A leucine near the end of the target's last helix stood at one edge of the site, where nonpolar side chains lay among aspartates and glutamates. The target was a co-chaperone DjlA N-terminal domain-containing protein from Myxococcia, possibly a single domain of it, and its partner was a 74-residue minibinder. All structures and binding effects described here were computed, not observed.

Target sequence: MDVANKLAVCKVVAQAILSDAEITDEERAFLDKLMERYQLDPAQRREVLRRNVGDDPAELVRGIDDPGARETTLRELARAVATDGVLAAAEEQLLARVADALGIPREKVEDLIADAVLES

Starting binder: GPPPLDVDVSEVSPREHRRMARLLSRFFPDLQRRVKNPIFKKAGVDHDPDYPYSYKQVAAAARVALQRRAAARQ

The two are predicted to dock like this:
Amino acid sequence: MDVANKLAVCKVVAQAILSDAEITDEERAFLDKLMERYQLDPAQRREVLRRNVGDDPAELVRGIDDPGARETTLRELARAVATDGVLAAAEEQLLARVADALGIPREKVEDLIADAVLES
Amino acid sequence: GPPPLDVDVSEVSPREHRRMARLLSRFFPDLQRRVKNPIFKKAGVDHDPDYPYSYKQVAAAARVALQRRAAARQ
Repeated sequence: MDVANKLAVCKVVAQAILSDAEITDEERAFLDKLMERYQLDPAQRREVLRRNVGDDPAELVRGIDDPGARETTLRELARAVATDGVLAAAEEQLLARVADALGIPREKVEDLIADAVLES
Repeated sequence: GPPPLDVDVSEVSPREHRRMARLLSRFFPDLQRRVKNPIFKKAGVDHDPDYPYSYKQVAAAARVALQRRAAARQ
């Protein structure tokens, strides 16, 4: 996956974690491990962590064209949602909006969330 | 009465029960149900897709699903 796609994945995960609620240690550790796995440099990490509550999740992932990268994006988001402390009120709308933007059917989203629940 | 669910809830530890409750209670009810059904499918358990199974029942199915996943990797 190229750097632009890695940034998009991290940004949509950050949107799920850095909402109006205070971030938990578990959520921050999840995001930090993701950025380390993707080898983001300090400037890229600052860009991911920059709060922008106006960002549309669909726009954050719109440039991801590769089917494997699209599934990876949604899988990482499902894992973030399964992390304690993510706001339940926004979860269905966020997931639905990202899945629609990525062209991933609803039943696959539910399967990915179930996998994340089993893994966590 | 509720449809039979072939899982043994007596083997669910309090930690497993609390974890499943914590994870699923954060979802809206419709999403919560739709996440439970794939867990039952992964466990290979017949279920009513519209019945509101308890978090303990879901945790029991999750144990079975994880056991089946581990066995398939052998």

Residues numbered 81 or higher below are the target's, and the rest are the binder's. Each variant was made from, and compared with, the best design up to that point, called the parent.

L23V and R26G altered helix 1, where Leu23 grazed Ala82, Val117 and Ser120 and Arg26 lay against Gly85, Val86 and Ala88. They came with I39A in helix 2, where Ile39 rested on Ala114, Val117 and Leu118. With these mutations, the predicted association deteriorated sharply. No reliable complex emerged, perhaps because shortening all three side chains removed too much surface.

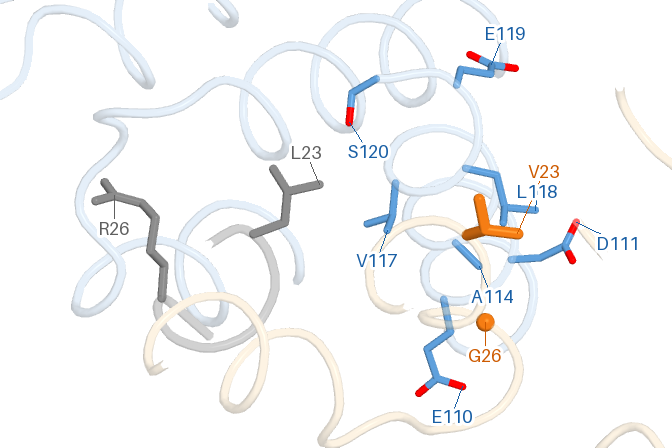
L23V and R26G on the parent's pose, with target Ala114, Val117 and Leu118; old side chains are gray, new ones orange and target residues blue. These views use one predicted model apiece and draw its polar contacts as dashes; some don't hold up in repeat predictions, and the text doesn't count them.

F28L changed a loop residue touching Ala89 and Glu92, while R34Y and K42T replaced helix 2 residues paired with Glu92 and Glu110, and with Asp111 and Asp115, respectively. Predicted binding dropped steeply. The binder could not be placed with confidence, and losing two positive charges opposite an acidic surface may have contributed.

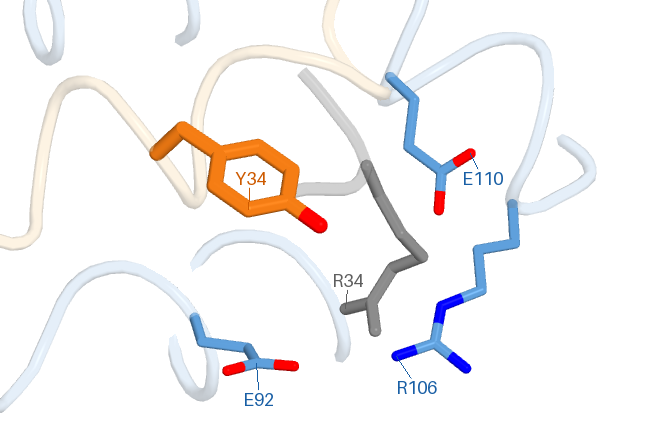
R34Y on the parent's pose, with target Glu92, Arg106 and Glu110.

P38S replaced a helix 2 proline that leaned on Ala114. The computed result was a gain over the parent, and the mutation was kept. Ser38 hydrogen-bonded to Asp111 and Leu31 settled against Ile113, although the Arg22–Asp84 and Lys42–Asp111 salt bridges lapsed. A small hydroxyl donor probably suited the carboxylate, and serine may also have eased the helix.

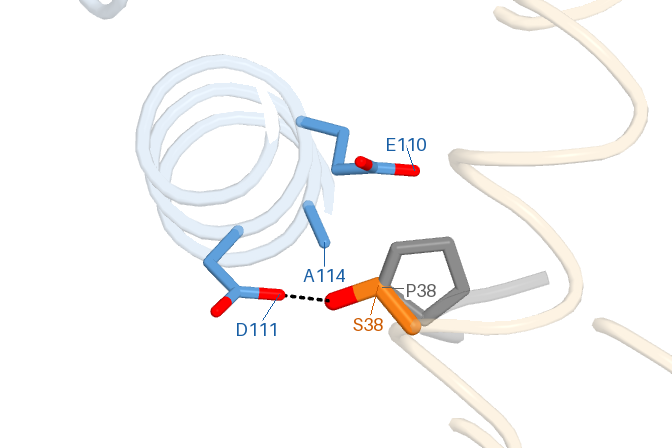
P38S with target Glu110, Asp111 and Ala114.

I39A shortened the residue now resting on Ala114, while A62K and L66M changed helix 3, where Ala62 brushed Leu118 and Leu66 pressed against it. In the model, the combination greatly impaired binding. Ala39 and Lys62 met Leu118, and Lys62 bonded to the Ser120 backbone, but Met66 found no steady partner. Arg19 lost its hydrogen bonds to Val117 and Ser120, suggesting that this end of the interface had shifted.

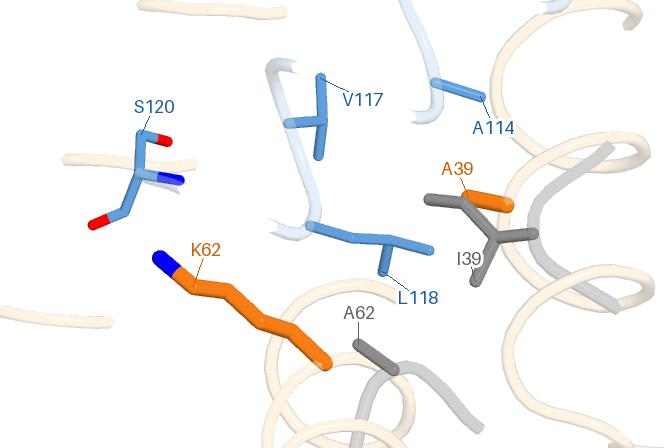
I39A and A62K with target Ala114, Val117, Leu118 and Ser120.

Arg26 lay along Gly85 and Val86, bonding to the Gly85 backbone, Phe28 covered Ala89 and Glu92, and the loop residue Pro52 had no lasting contact. R26K, F28A and P52D together gave a better predicted binder, which became the parent. Lys26 bonded to the backbone of Val81 and Thr83, Ala28 only skimmed Glu92, and Asp52 stayed clear of the target. Phe27 reached Val81 and Arg22 regained Asp84, so the smaller residues may jointly have allowed a closer fit.

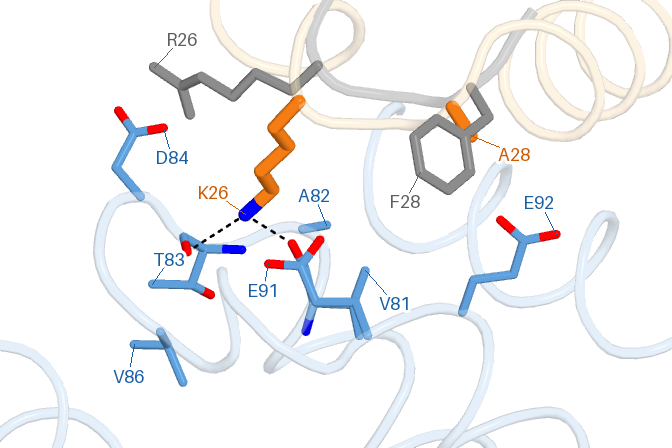
R26K and F28A with target Val81, Thr83 and Glu92.

R34G removed the side chain that lay against Glu110 and formed a salt bridge with it. The predicted association seemed to hold, and the parent was retained. Gly34 hardly reached Glu110, but Leu23 met Ala82, Leu31 met Arg106 and the Ala28 backbone bonded to Glu92. These adjustments may have offset the lost bridge.

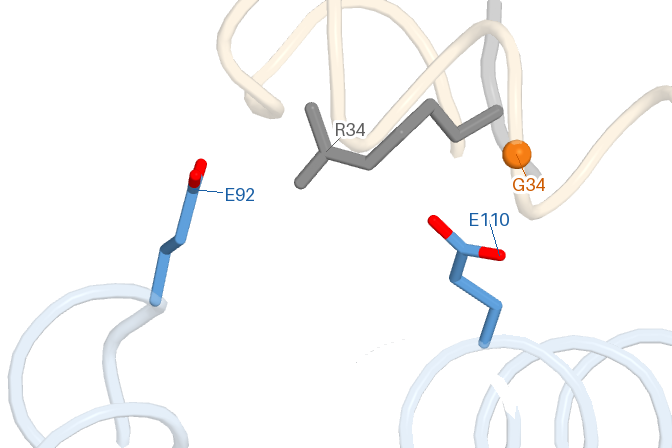
R34G with target Glu92 and Glu110.

R22Y replaced the helix 1 partner of Asp84, F27W enlarged the loop ring on Val81 and Ile113, and L31E charged a helix 2 residue touching Glu92 and Ile113. Computed binding fell a long way. Trp27 spread over Ala82, Glu91, Glu92 and Ile113, but Tyr22 gave up the salt bridge and Glu31 sat close to Glu92. Poorer charge matching plausibly outweighed the broader aromatic contact.

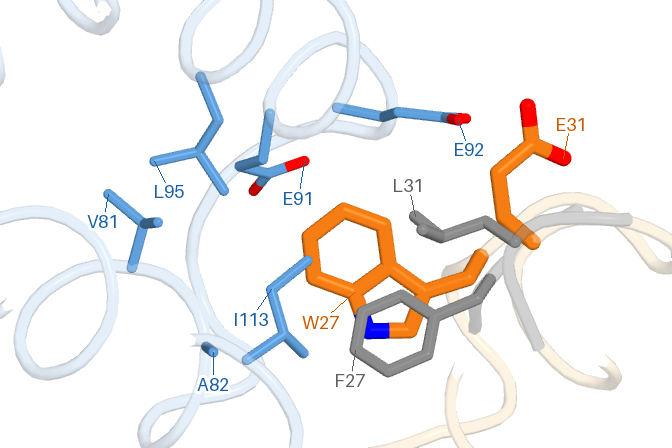
F27W and L31E with target Val81, Glu92 and Ile113.

L23I and K26R joined L31E, changing a leucine lightly touching the Ala82 and Val117 region, the lysine bonded to Val81 and Thr83, and the leucine on Glu92 and Ile113. The prediction was a loss relative to the parent. Ile23 fitted against Ala82 and Val117, and Arg26 bonded to the Val81 and Val86 backbone. Glu31 again faced a like charge, now Glu110, a likely but unisolated cost.

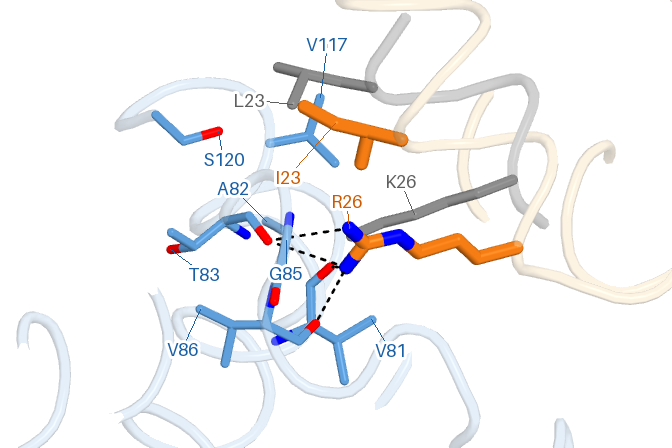
K26R and L23I with target Val81, Ala82, Val86 and Val117.

R19L removed the helix 1 side chain bonded to Val117 and Ser120, I39Y enlarged the residue on Ala114, and R69K changed the helix 3 partner of Asp115 and Glu119. As modeled, they severely weakened binding. No dependable pose was found, and lost hydrogen bonds or crowding by tyrosine could each have been responsible.

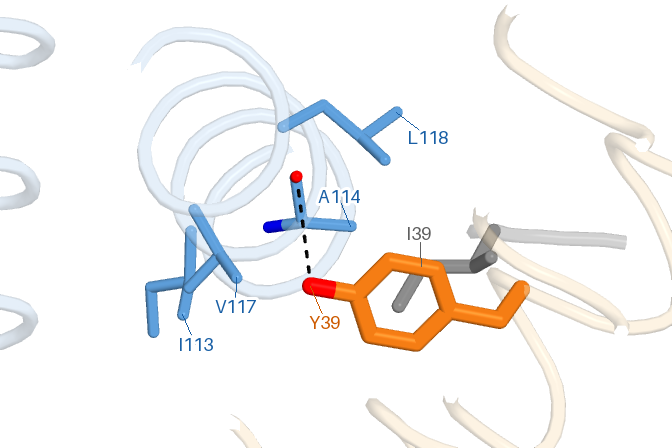
I39Y on the parent's pose, with target Ala114, Val117 and Leu118.

Met20, in helix 1, rested on Val117. M20D made a worse predicted binder. Asp20 scarcely touched the valine, and the Arg19 bond to the Ser120 side chain and the Arg69–Glu119 bridge disappeared. A short, charged side chain was presumably poor cover for a nonpolar one.

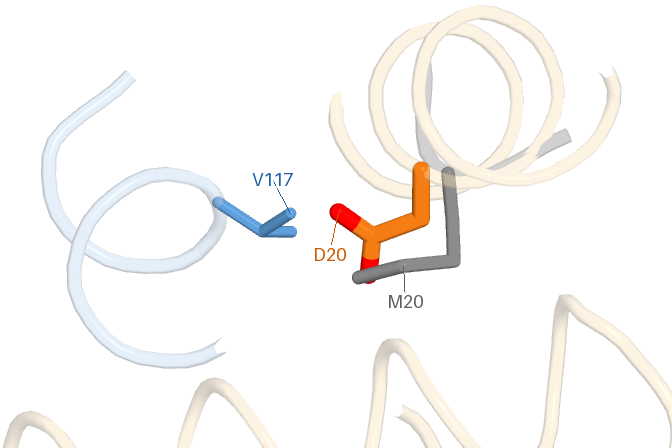
M20D with target Val117.

L23V shortened the loosely seated Leu23, R34G removed the partner of Glu110, and K56A changed a helix 3 residue with no regular target contact. With these three, the predicted association improved, and all were carried forward. Val23 sat on Ala82, Gly34 remained nearly clear of Glu110, and Ala56 made no steady contact. Lys26 now lay against Val81 and Leu31 against Arg106. Since R34G alone had been neutral, a snugger fit by valine was plausible, though K56A or the combination could have mattered.

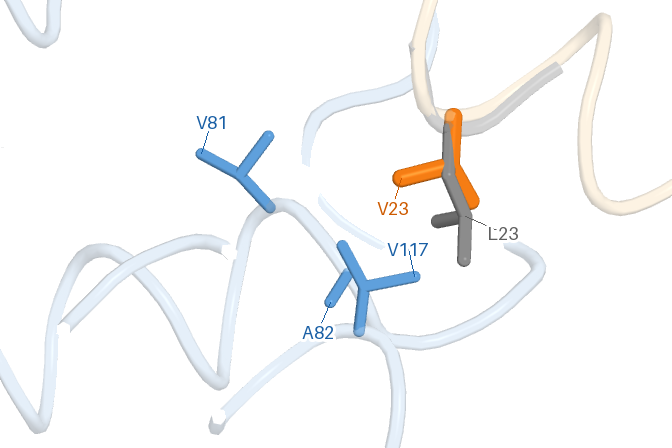
L23V with target Val81, Ala82 and Val117, the old binder laid onto the new pose.

K26F replaced the lysine now bonded to the Val81 and Val86 backbone, S38E the serine bonded to Asp111, and A62T the alanine brushing Leu118. Predicted binding dropped. Phe26 found Val81, Ala90, Glu92 and Leu95, and Thr62 reached Val117 and Leu118. However, the ring could not reproduce lysine's hydrogen bonds and Glu38 brought negative charge beside Asp111, which together may have cancelled the added packing.

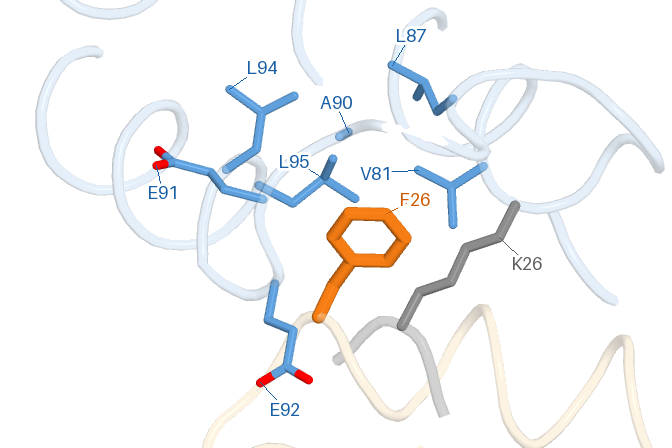
K26F with target Val81, Ala90, Glu92 and Leu95.

K26R was then examined alone, changing the lysine that both lay on Val81 and bonded to the backbone there and at Val86. The computed result was a loss against the parent. Arg26 kept only the Val81 hydrogen bond, and Val23 slipped off Ala82. Charge being equal, lysine's compact amino group apparently fitted these backbone carbonyls better than a broad guanidinium.

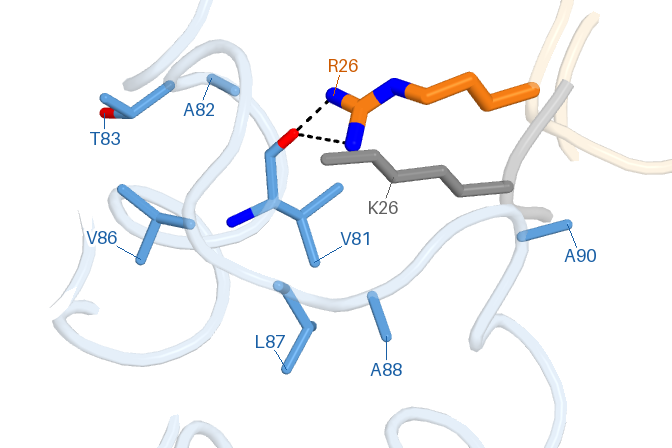
K26R with target Val81, Ala82 and Val86.

V23I, L31F and I39K changed nonpolar residues seated on Ala82, on Arg106 and Ile113, and on Ala114, respectively. In the model they impaired binding heavily. The complex was too uncertain for contacts to be read, though added bulk and a charge on a nonpolar patch were both possible causes.

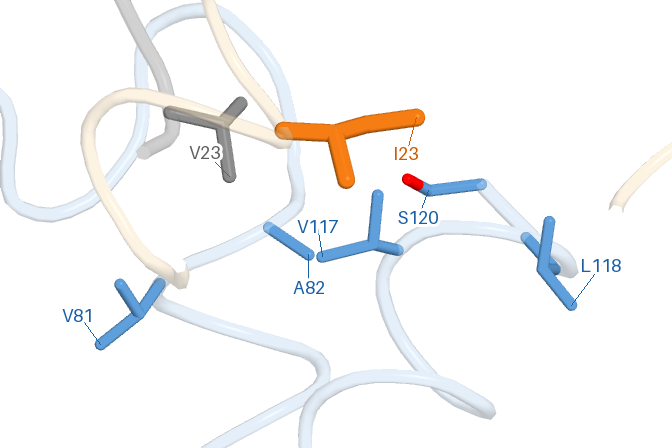
V23I on the parent's pose, with target Val81, Ala82 and Val117.

In helix 2, Gly34 grazed Glu110, Ile39 covered Ala114, and Lys42 lay across Ala114 and Leu118 while pairing with Asp115. G34P, I39H and K42V yielded a far worse predicted binder, with no trustworthy pose. Proline may have distorted the helix, histidine was a more polar cover for Ala114, and valine could not form a salt bridge.

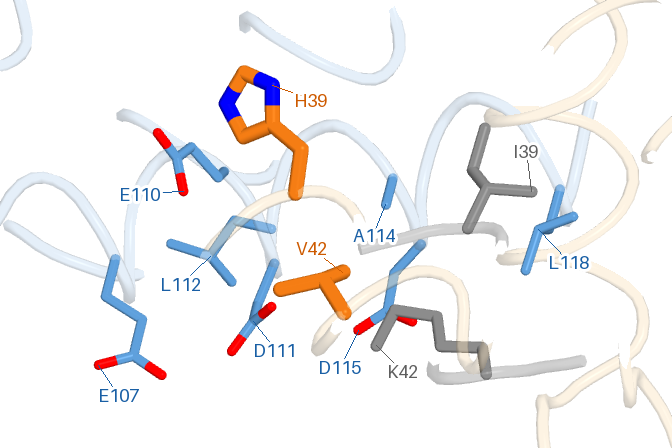
I39H and K42V on the parent's pose, with target Ala114, Asp115 and Leu118.

V23L enlarged the residue on Ala82, while K26H and S38A replaced the hydrogen-bond donors to the Val81 and Val86 backbone and to Asp111. With these mutations, the predicted association deteriorated. Leu23 touched Ala82 and Val117, but His26 turned to Ala89 and Ala38 only skimmed the target. The missing hydrogen bonds were the likeliest explanation.

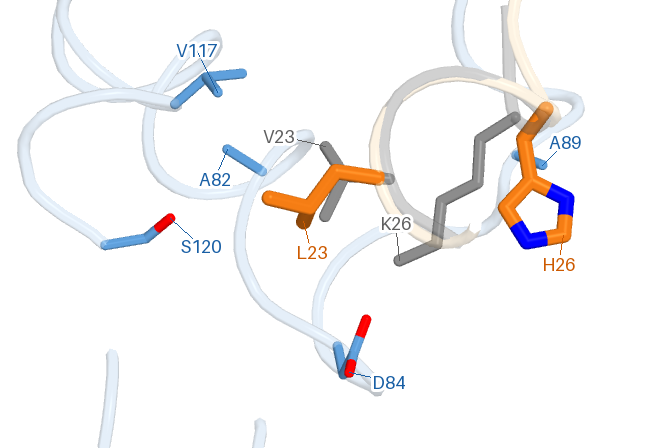
K26H and V23L with target Ala82, Ala89 and Val117, the old binder laid onto the new pose.

M20L, A28S and L31M changed the residues on Val117, on Glu92, and on Arg106 and Ile113, respectively. Predicted binding stayed level, and the parent stood. Ser28 bonded to Glu92 through both backbone and side chain, Met31 lay on Glu92 and Arg106, and Leu20 eased away from Val117. The new polar contacts may have balanced the lost packing.

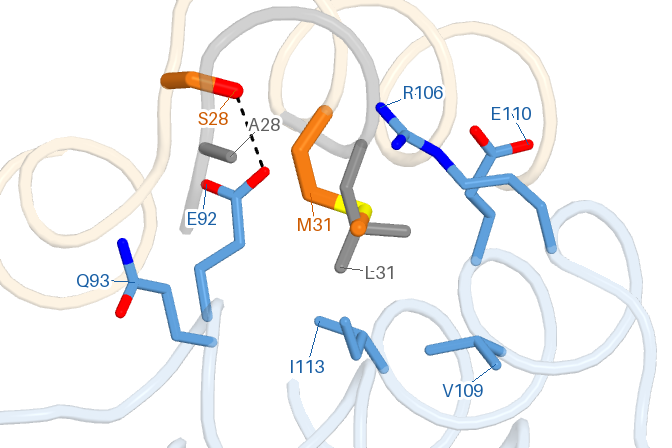
L31M and A28S with target Glu92, Arg106 and Ile113.

The best design therefore carried L23V, R26K, F28A, R34G, P38S, P52D and K56A. It was predicted to bind far better than the starting design, through a confidently modeled interface.

Final binder: GPPPLDVDVSEVSPREHRRMARVLSKFAPDLQRGVKNSIFKKAGVDHDPDYDYSYAQVAAAARVALQRRAAARQ

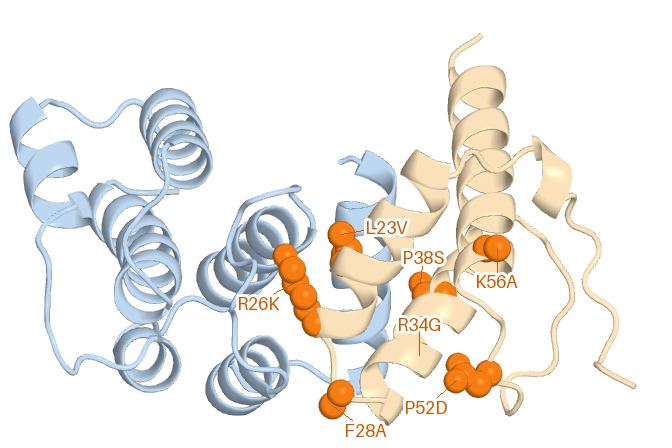
The final complex, with the target pale blue, the binder pale orange and side chains that differ from the start as orange spheres.

For this target, the predictions favored nonpolar binder side chains of fitting size: Met20 on the target's Val117, Val23 on Ala82, Phe27 on Val81, Leu95 and Ile113, Leu31 and Val35 on Ile113, Ile39 on Ala114, and Ala65 and Leu66 on Leu118. Every variant that replaced Ile39 fared far worse, although none changed it alone.

The best-supported polar choices were lysine at binder position 26, for the target backbone at Val81 and Val86, and serine at 38, for Asp111. The favored design also bonded Arg19 to Val117 and Ser120, and paired Arg22 with Asp84, Lys41 with Glu107, and Lys42 and Arg69 with Asp115. Position 34 needed no side chain, and a small residue served at 28. The predictions argued against arginine at 26 and aspartate at 20 and, less directly, against glutamate at 31 or 38, where it faced the target's own carboxylates.